# Designing an antibody Fv against a Streptomycetaceae PIN domain protein

The target is a PIN domain-containing protein from Streptomycetaceae, and the binder is an antibody Fv.

Target sequence: MIILDTSAVTALASGHKALNALAVNVTASGDRLLVPALCLAQAEADHSGASRAVLGYPCTEVEPLGQIDAPAVGTMFRDGYGGIDTCHALYTALRRTGTGGMPILLTDDENRYPPGILAIGIDTPGMLGFH

Starting Fv: VH: QVQLQQSGAELVKPGASVKLSCKASGYTSITDSFYWVKQRPGQGLEWIGEIILFLNIINFNEKFKSKATLTVDKSSSTAYMQLSSLTSEDSAVYYCTRSNDRIYWGQGTLVTVSA VL: DIQMTQSPASLSVSVGETVTITCRASENIIILLAWYQQKQGKSPQLLVYAASNLADGVPSRFSGSGSGTQYSLKINSLQSEDFGSYYCQHHDYKLSTFGGGTKLEIK

Predicted complex (target, then binder):
């Protein structure tokens, strides 16, 4: 399970080489890249056309913000876990970790997230190397 | 849907080693992990450690760091755990799990350490 | 290391009763908590993840709640198939810890 935060969505939309290679490999393996809805919204707000560019990759899937999830994300935002888009990414990772999975959250800044979350920098040398 | 098939029961002597296997079949992801759980008869669950496949990260419960060795053959989707220097305290059922958006458990492998 | 203190250790109850099992973490685990059911001779089965989300196929009589260091599993209107052992688990990418377990028995 791989989750893209706003910074990773923006980077993928802008042609980031390692993320492009990842998207190709994820597509070939039949896996998914999860894009939290609020991260997609923020990326589009920051850069017109970013959502269209990212959703053009077959492996991307939007994680919706539904009736149960919206209040939880709002509470995390009120409690100071970061911007509301960061909170949606964090919430998505917490839910997926709770199923016993080990989601990988891709970001330009690992320190944005609590230590219990597997957050990986998109520019970390070799970390997104494949095979 | 993932299915996990663990190797058969082991009867071994103190001081020996044993290598347990766990084969995953069905859909799997590059971000999956395998982890192992010990359960002694009539007792609770103990987490041993895990391998996170995408990053080749191996994490251990400190209690098991010198007891267990974890490996994976990615081409066959098979996880292995070797238990060394066996004692009667190692007699237990050992479960493997594989996790992605769901968690899957193997059927367990009984290890009996007897003189 | 994070310690998980689960209570009670055992419970003897009748079908139709409501039970609550609790789990206390030694530090804030930010809803990184799951509940498992284990029937004798079987593998554990996931009931609840991320403190409050029911796993697929789990009856609505099960519910999880809690945040920070305090978490609960509630079983409303207990059924005969609900007897067995229950475990909480904290799991982040570095460490996993199970609670000591709760054995739920027919009275």
């Amino acid at each position: 399970m791989i989750i893209l935060d706003t910074s990773a969505v923006t980077a993928l939309a802008s042609g980031h080489k390692a993320l492009n290679a990842l998207a190709v490999n994820v597509t070939a393996s039949g896996d998914r890249l999860l894009v939290p809805a609020l991260c997609l919204a923020q990326a589009e707000a920051d850069h017109s056309g970013a959502s269209r560019a990212v959703l053009g990759y077959p492996c991307t899937e939007v994680e919706p913000l539904g009736q149960i999830d919206a209040p939880a994300v709002g509470t995390m935002f009120r409690d100071g876990y970061g911007g509301i888009d960061t909170c949606h990414a964090l919430y998505t990772a917490l839910r997926r970790t709770g199923t016993g999975g080990m989601p990988i959250l891709l970001t330009d800044d690992e320190n944005r997230y609590p230590p219990g979350i597997l957050a990986i920098g998109i520019d970390t040398p070799g970390m997104l190397g494949f095979h | 849907q993932v299915q996990l098939q663990q190797s058969g029961a082991e009867l071994v002597k103190p001081g020996a080693s044993v290598k347990l296997s766990c084969k995953a079949s069905g859909y799997t992801s590059i971000t999956d992990s395998f982890y192992w759980v010990k359960q002694r008869p009539g007792q609770g669950l103990e987490w041993i450690g895990e391998i996170i496949l995408f990053l080749n990260i191996i994490n251990f419960n400190e209690k098991f760091k010198s007891k267990a060795t974890l490996t994976v053959d990615k081409s066959s989707s098979t996880a292995y755990m070797q238990l060394s220097s066996l004692t009667s305290e190692d007699s237990a059922v050992y479960y493997c799990t594989r996790s992605n958006d769901r968690i899957y458990w193997g059927q367990g492998t009984l290890v009996t350490v007897s003189a | 290391d994070i310690q998980m203190t689960q209570s009670p250790a055992s419970l003897s109850v009748s079908v139709g009763e409501t039970v609550t099992i609790t789990c206390r973490a030694s530090e804030n685990i930010i809803i990184l908590l799951a509940w498992y059911q284990q029937k004798q001779g079987k593998s554990p089965q996931l009931l609840v993840y991320a403190a409050s989300n029911l796993a697929d196929g789990v009856p609505s009589r099960f519910s999880g709640s809690g945040s920070g260091t305090q978490y609960s599993l509630k079983i409303n209107s207990l059924q005969s198939e609900d007897f067995g052992s229950y475990y909480c688990q904290h799991h982040d990418y570095k460490l996993s810890t199970f609670g000591g377990g709760t054995k739920l028995e027919i009275k």

The site combines hydrophobic side chains, including Ile2, Leu94, Ile104 and Leu118, with loops around Thr97–Met102 and Pro114–Gly116. Numbering runs sequentially along each chain, without an antibody numbering scheme.

All structures and binding effects here are computed predictions, not experimental measurements. Each step modifies the best design so far, called the reference, and is compared with it.

## 1. CDR-H2

With heavy-chain Ile52Glu, the Fv is predicted to bind better and becomes the reference. Glutamate packs on target Met102, as isoleucine did. Heavy-chain Glu50 now meets Met102 too, and light-chain Ile31 reaches target Tyr91, while heavy-chain Leu55 loses target Leu118. The new charge has no evident partner, so the gain may be indirect.

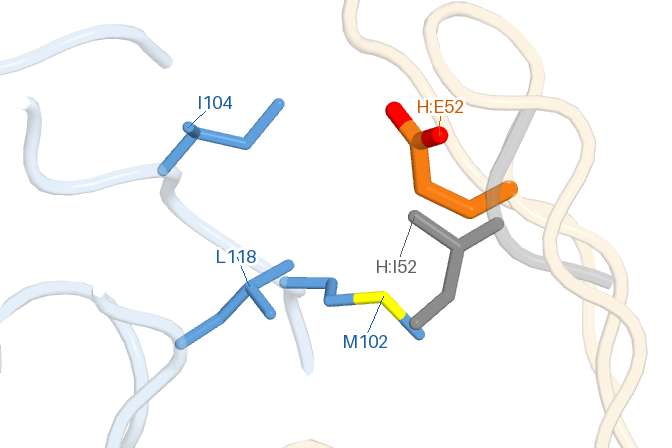
Heavy-chain Ile52Glu beside target Met102, Ile104 and Leu118, with the old side chain gray, the new one orange and target residues blue. Here and below, any dashes link polar atoms that lie close in one sampled model; only those that persist from model to model count as bonds in the text.

## 2. CDR-H1, H2 and L1

Heavy-chain Ile30Leu + Leu55Lys, with light-chain Ile31Pro, is predicted to bind far worse. The variant cannot be placed reliably on the target. In the reference, heavy-chain Ile30 hydrogen-bonds through its backbone to target Asp31, Leu55 lies against target Ile104, Ile120 and Met127, and light-chain Ile31 covers target Tyr91 and Leu94. Lysine could be costly on a hydrophobic patch, and proline could distort its loop.

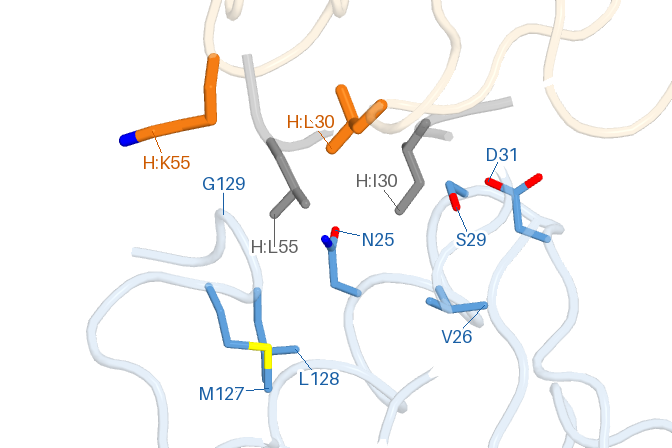
Heavy-chain Leu55Lys + Ile30Leu, laid onto the reference pose, near target Val26, Asp31, Met127 and Leu128.

## 3. CDR-H1 and L1

The modelled interface deteriorates sharply with heavy-chain Thr31Val + light-chain Ile31Leu. Valine keeps threonine's packing on target Met1 and Ile2 but, lacking a hydroxyl, loses the hydrogen bond to the Met1 backbone. Leucine only grazes target Leu94, where isoleucine covered both it and Tyr91. Either loss could matter.

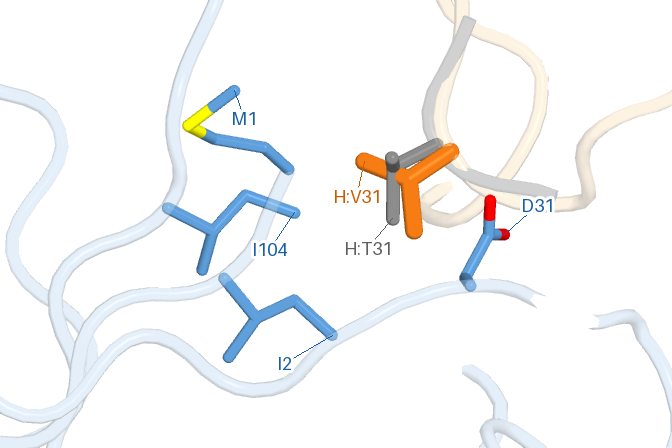
Heavy-chain Thr31Val with target Met1, Ile2, Asp31 and Ile104.

## 4. CDR-H1, L1 and L3

Heavy-chain Tyr35Glu, with light-chain Asn28Ile + Asp92Ser, is predicted to bind much worse. No dependable pose emerges. Previously, Tyr35 rested on target Gly100, Asp92 rested on target Gly116, and Asn28 brushed target Tyr81. Burying a charge at heavy-chain 35 is one possible cause.

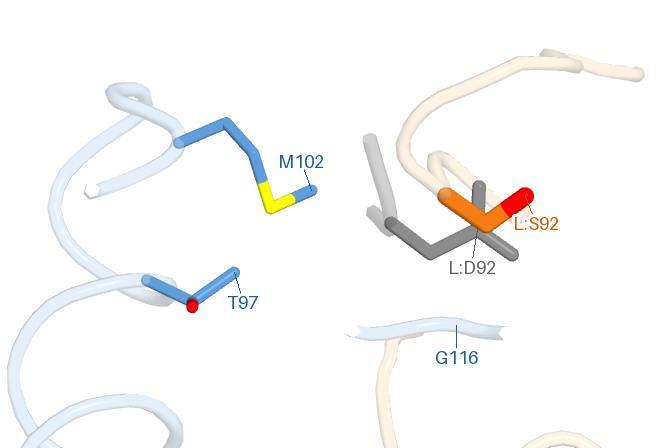
Light-chain Asp92Ser near target Thr97, Met102 and Gly116.

## 5. CDR-H2 and L3

Heavy-chain Glu52Tyr, with light-chain Asp92Glu + Tyr93Phe, improves the modelled interface, and all three swaps carry forward. The ring of Tyr52 extends the packing from target Met102 to Leu118. Glu92 stays on target Gly116, while Phe93 keeps target Leu118, leaves Ile117 and forms a backbone-to-backbone hydrogen bond with Gly116. These gains may outweigh the hydrogen bonds lost by heavy-chain Tyr27 and Ile30.

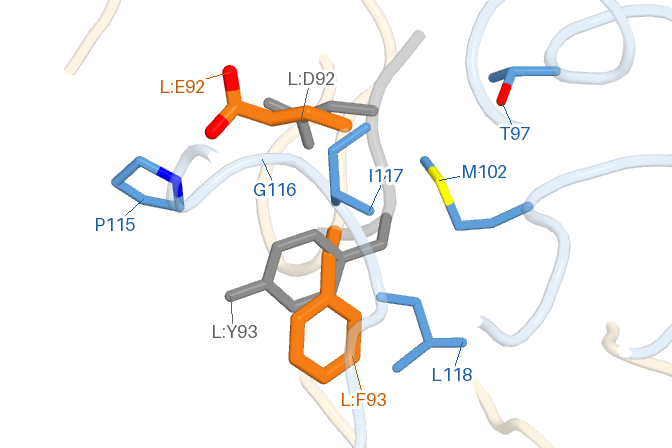
Light-chain Tyr93Phe + Asp92Glu beside target Met102, Gly116, Ile117 and Leu118.

## 6. CDR-L1

Light-chain Ile30Leu + Leu32Arg is predicted to bind better, making it the new reference. Position 30 keeps target Leu94 and trades Pro114 for Tyr81. Arg32 preserves leucine's packing on target Leu94 and Thr97 and adds a hydrogen bond to the Gly116 backbone. Arginine's long stem and polar tip plausibly suit this mixed surface, though either swap could supply the gain.

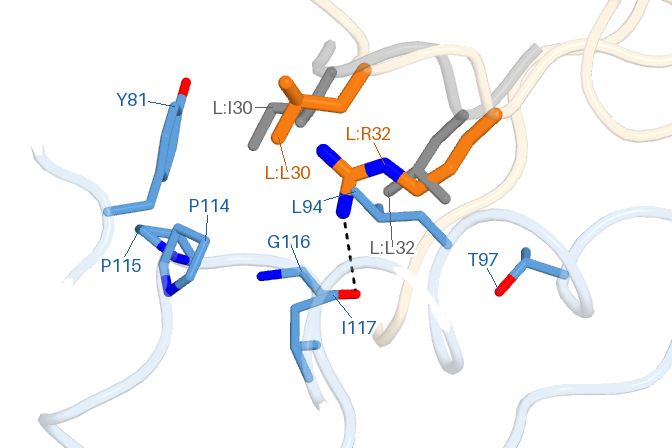
Light-chain Leu32Arg + Ile30Leu among target Tyr81, Leu94, Thr97, Pro114 and Gly116.

## 7. CDR-H2 and H3

After heavy-chain Phe54Met + Ile103His, the modelled interface deteriorates. Phe54 lay against target Ile104, Leu106, Ile120, Met127 and Phe130, whereas the flexible methionine finds no lasting contact. His103 merely skims target Gly98, giving up isoleucine's packing and its backbone hydrogen bond with target Thr99. Light-chain Arg32 also loses its bond to target Gly116.

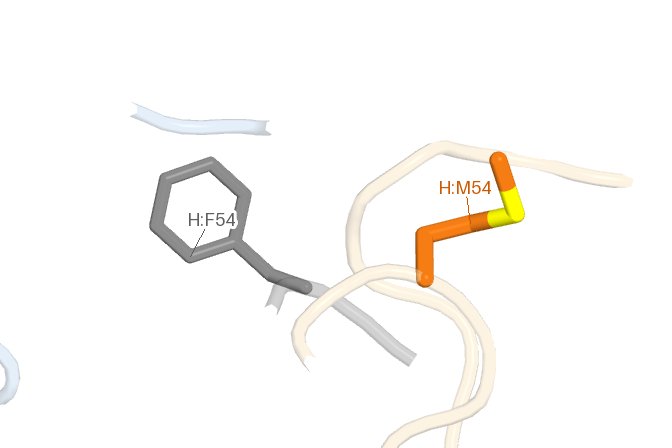
Heavy-chain Phe54Met, with the old binder laid onto the new pose and no target residue close enough to draw.

## 8. CDR-H1, L1 and L3

Heavy-chain Ile30Ser, with light-chain Asn28Gly + Phe93Asn, is predicted to bind far worse. Serine weakens the contact with target Phe130, and glycine drops a faint one with target Tyr81. Asn93 retains target Gly116 and Leu118, but light-chain Arg32 loses its bond to Gly116. Smaller, less hydrophobic side chains may cover the site less well.

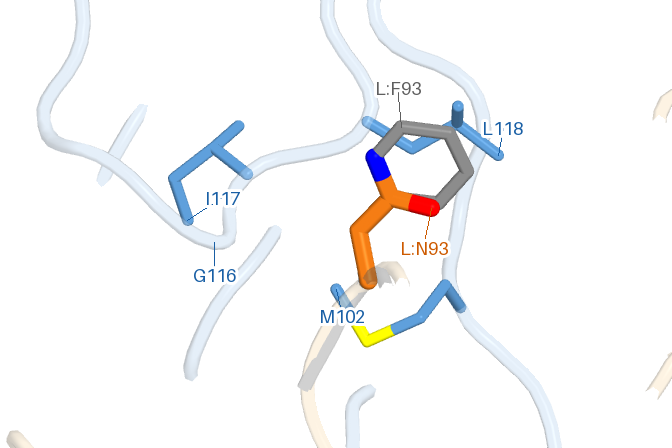
Light-chain Phe93Asn with target Met102, Gly116, Ile117 and Leu118.

## 9. CDR-H1 and the light-chain framework

Heavy-chain Tyr35Met + light-chain Tyr49Trp leaves predicted binding about the same, so the reference stays. Methionine loses a marginal contact with target Gly100, and tryptophan lies on target Gly98 and Thr99 as tyrosine did. Either ring appears able to cover this loop.

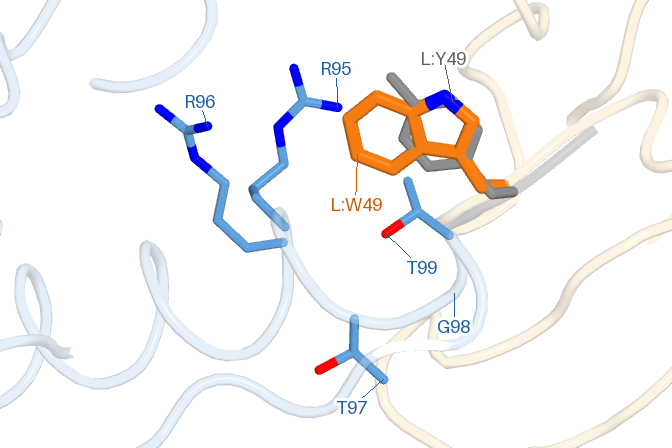
Light-chain Tyr49Trp beside the target segment from Arg95 to Thr99.

## 10. CDR-H1 and L3

Heavy-chain Ile30Thr + light-chain Phe93Ile is predicted to bind worse. Thr30 still meets target Phe130, and Ile93 keeps target Leu118 and the backbone bond with Gly116. Heavy-chain Tyr52 and Ser99 even gain hydrogen bonds, so the contacts do not explain the decline.

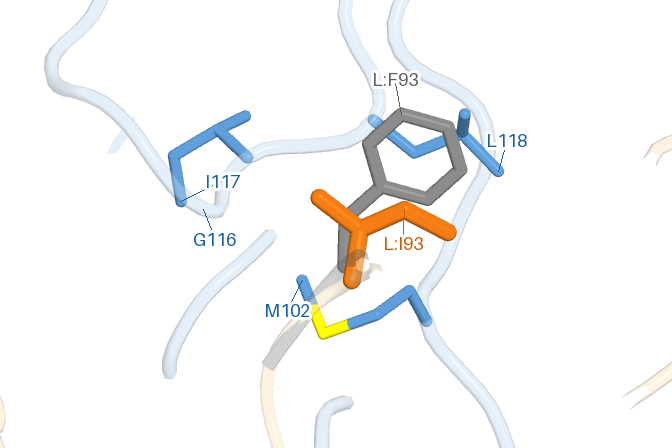
Light-chain Phe93Ile near target Met102, Gly116, Ile117 and Leu118.

## 11. CDR-H1 and H3

The modelled interface holds level with heavy-chain Thr31Gln + Ile103Glu, and neither swap is kept. Glutamine leaves target Ile2 but preserves the hydrogen bond to the Met1 backbone, which valine lost in step 3. Glu103 gives up target Thr99 and Gly100 and only brushes Gly98. That tolerance suggests Phe54Met was the costlier swap in step 7.

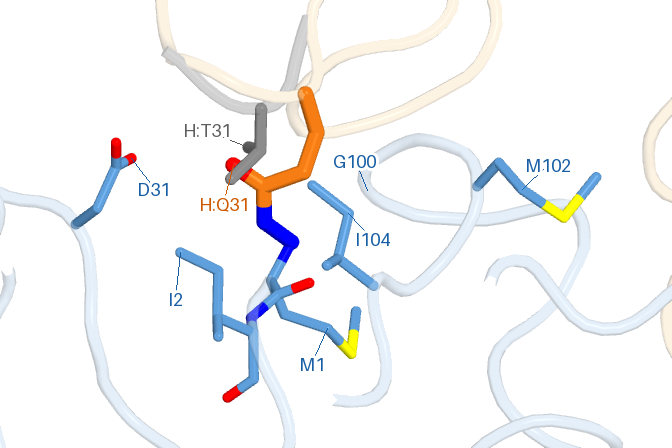
Heavy-chain Thr31Gln with target Met1, Ile2, Asp31 and Ile104.

## 12. CDR-H1 and H2

Heavy-chain Ile30Leu + Leu55Phe makes no clear difference to predicted binding and is set aside. Leu30 moves from target Phe130 to Asn25 and Val26, with a backbone bond to Asp31. Position 55 shifts from target Gly126 and Phe130 to Ile104, Ile120, Met127 and Leu128. Heavy-chain Phe54 meanwhile loses target Ile104, Leu106 and Ile120, so the rings may simply be trading hydrophobic surface.

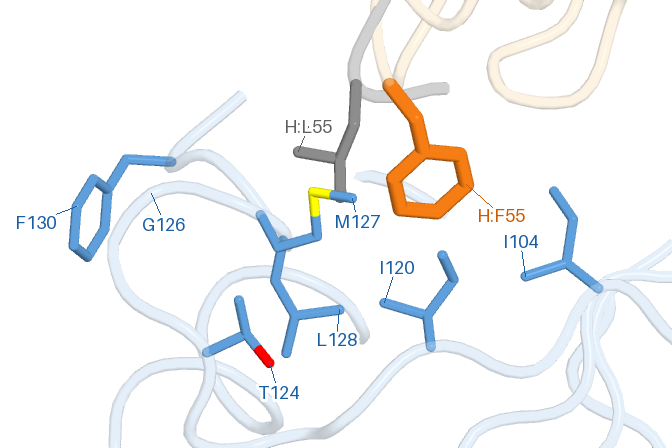
Heavy-chain Leu55Phe among target Ile104, Ile120, Met127, Leu128 and Phe130.

## 13. CDR-H2 and L3

With heavy-chain Tyr52Ile + light-chain His91Leu, the modelled interface improves, and this design becomes the reference. Ile52 keeps target Met102 and Leu118 and adds Ile104. Leu91 settles against target Thr97 and Met102, which histidine only grazed. Heavy-chain Ser33 gains a hydrogen bond to the Met102 backbone. Aliphatic side chains may fit closely around this methionine, although glutamate's advantage in step 1 suggests that the preference at 52 depends on its surroundings.

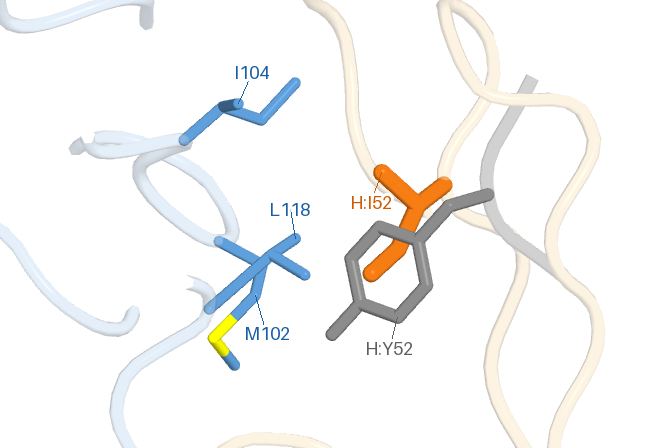
Heavy-chain Tyr52Ile against target Met102, Ile104 and Leu118.

## 14. CDR-L3

Light-chain Phe93Trp is predicted to bind worse. Tryptophan keeps the packing on target Met102, Gly116 and Leu118, along with the backbone bond. However, heavy-chain Ser33 loses target Gly101, and heavy-chain Ser99 loses its bond to target Gly98. The larger ring may disturb the fit on that loop.

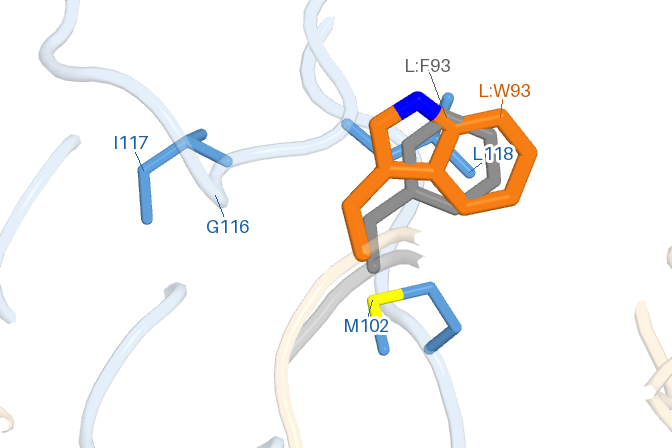
Light-chain Phe93Trp beside target Met102, Gly116, Ile117 and Leu118.

## 15. CDR-L3

The modelled interface deteriorates with light-chain Glu92Leu. Both side chains pack on target Gly116. Elsewhere, heavy-chain Ser99 loses its bond to target Gly98, while heavy-chain Asn100 gains one with target Gly100. The contacts give no clear cause, though a partly exposed position could favor glutamate.

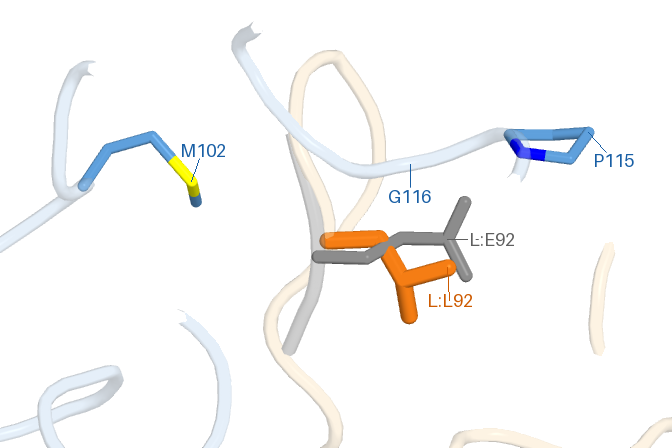
Light-chain Glu92Leu near target Met102, Pro115 and Gly116.

## 16. CDR-H2 and H3

Heavy-chain Ile52Met + Ser99Tyr is predicted to bind worse. Met52 retains target Leu118 but leaves Met102 and Ile104. Tyr99 packs on target Gly101, replacing serine's hydrogen bonds to the backbone of Gly98 and Gly101. Heavy-chain Ser33 also loses its hold on this loop, where a small hydroxyl side chain may fit more easily than a ring.

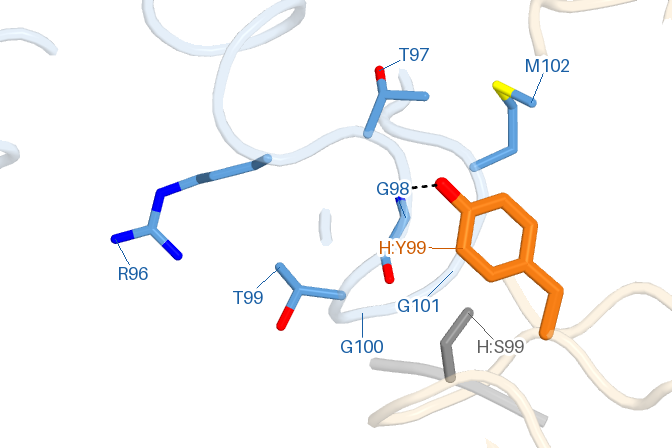
Heavy-chain Ser99Tyr along the target segment from Arg96 to Met102.

## 17. CDR-H3 and L2

Heavy-chain Ile103Gln + light-chain Ala50Arg makes the modelled interface deteriorate steeply. Position 103 remains barely in contact. Arg50 packs on target Arg95, as alanine did, and hydrogen-bonds to its backbone, but brings two positive charges together. Repulsion is a plausible cause, and heavy-chain Ser33 and Ile52 also lose target Met102.

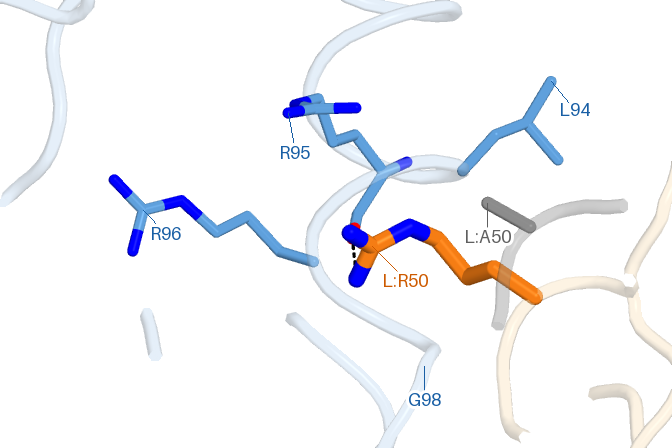
Light-chain Ala50Arg beside target Leu94, Arg95, Arg96 and Gly98.

## The resulting design

The best design comes from step 13 and is predicted to bind far better than the start, with a confidently modelled interface. It carries light-chain Ile30Leu + Leu32Arg + His91Leu + Asp92Glu + Tyr93Phe, while heavy-chain 52 has returned to isoleucine.

Final Fv: VH: QVQLQQSGAELVKPGASVKLSCKASGYTSITDSFYWVKQRPGQGLEWIGEIILFLNIINFNEKFKSKATLTVDKSSSTAYMQLSSLTSEDSAVYYCTRSNDRIYWGQGTLVTVSA VL: DIQMTQSPASLSVSVGETVTITCRASENILIRLAWYQQKQGKSPQLLVYAASNLADGVPSRFSGSGSGTQYSLKINSLQSEDFGSYYCQHLEFKLSTFGGGTKLEIK

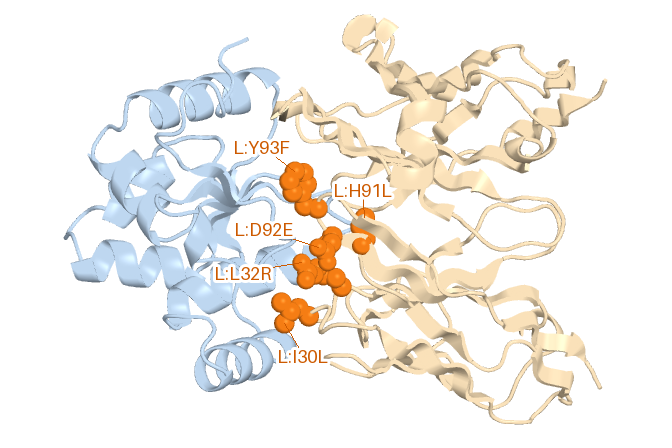
The final complex, with the target pale blue, the binder pale orange and side chains that differ from the start as orange spheres.

## What the target wants from a binder

The predictions favor hydrophobic coverage around target Met102, Ile104 and Leu118, supplied by heavy-chain Ile52, Phe54 and Leu55 and light-chain Leu91 and Phe93. Light-chain Leu30 and Ile31 cover a second patch at target Tyr81, Tyr91 and Leu94.

They also favor hydrogen bonds to exposed target backbone: a polar heavy-chain 31 for Met1, small heavy-chain serines at 33 and 99 for the Gly98–Met102 loop, and light-chain Arg32 and the Phe93 backbone for Gly116.

The clearest swaps to avoid, each tried alone, are light-chain Phe93Trp and Glu92Leu. Combined swaps give less certain warnings against losing the heavy-chain 54 ring, placing a charge at heavy-chain 55, enlarging heavy-chain 99, replacing light-chain Ile31 or putting a positive charge beside target Arg95.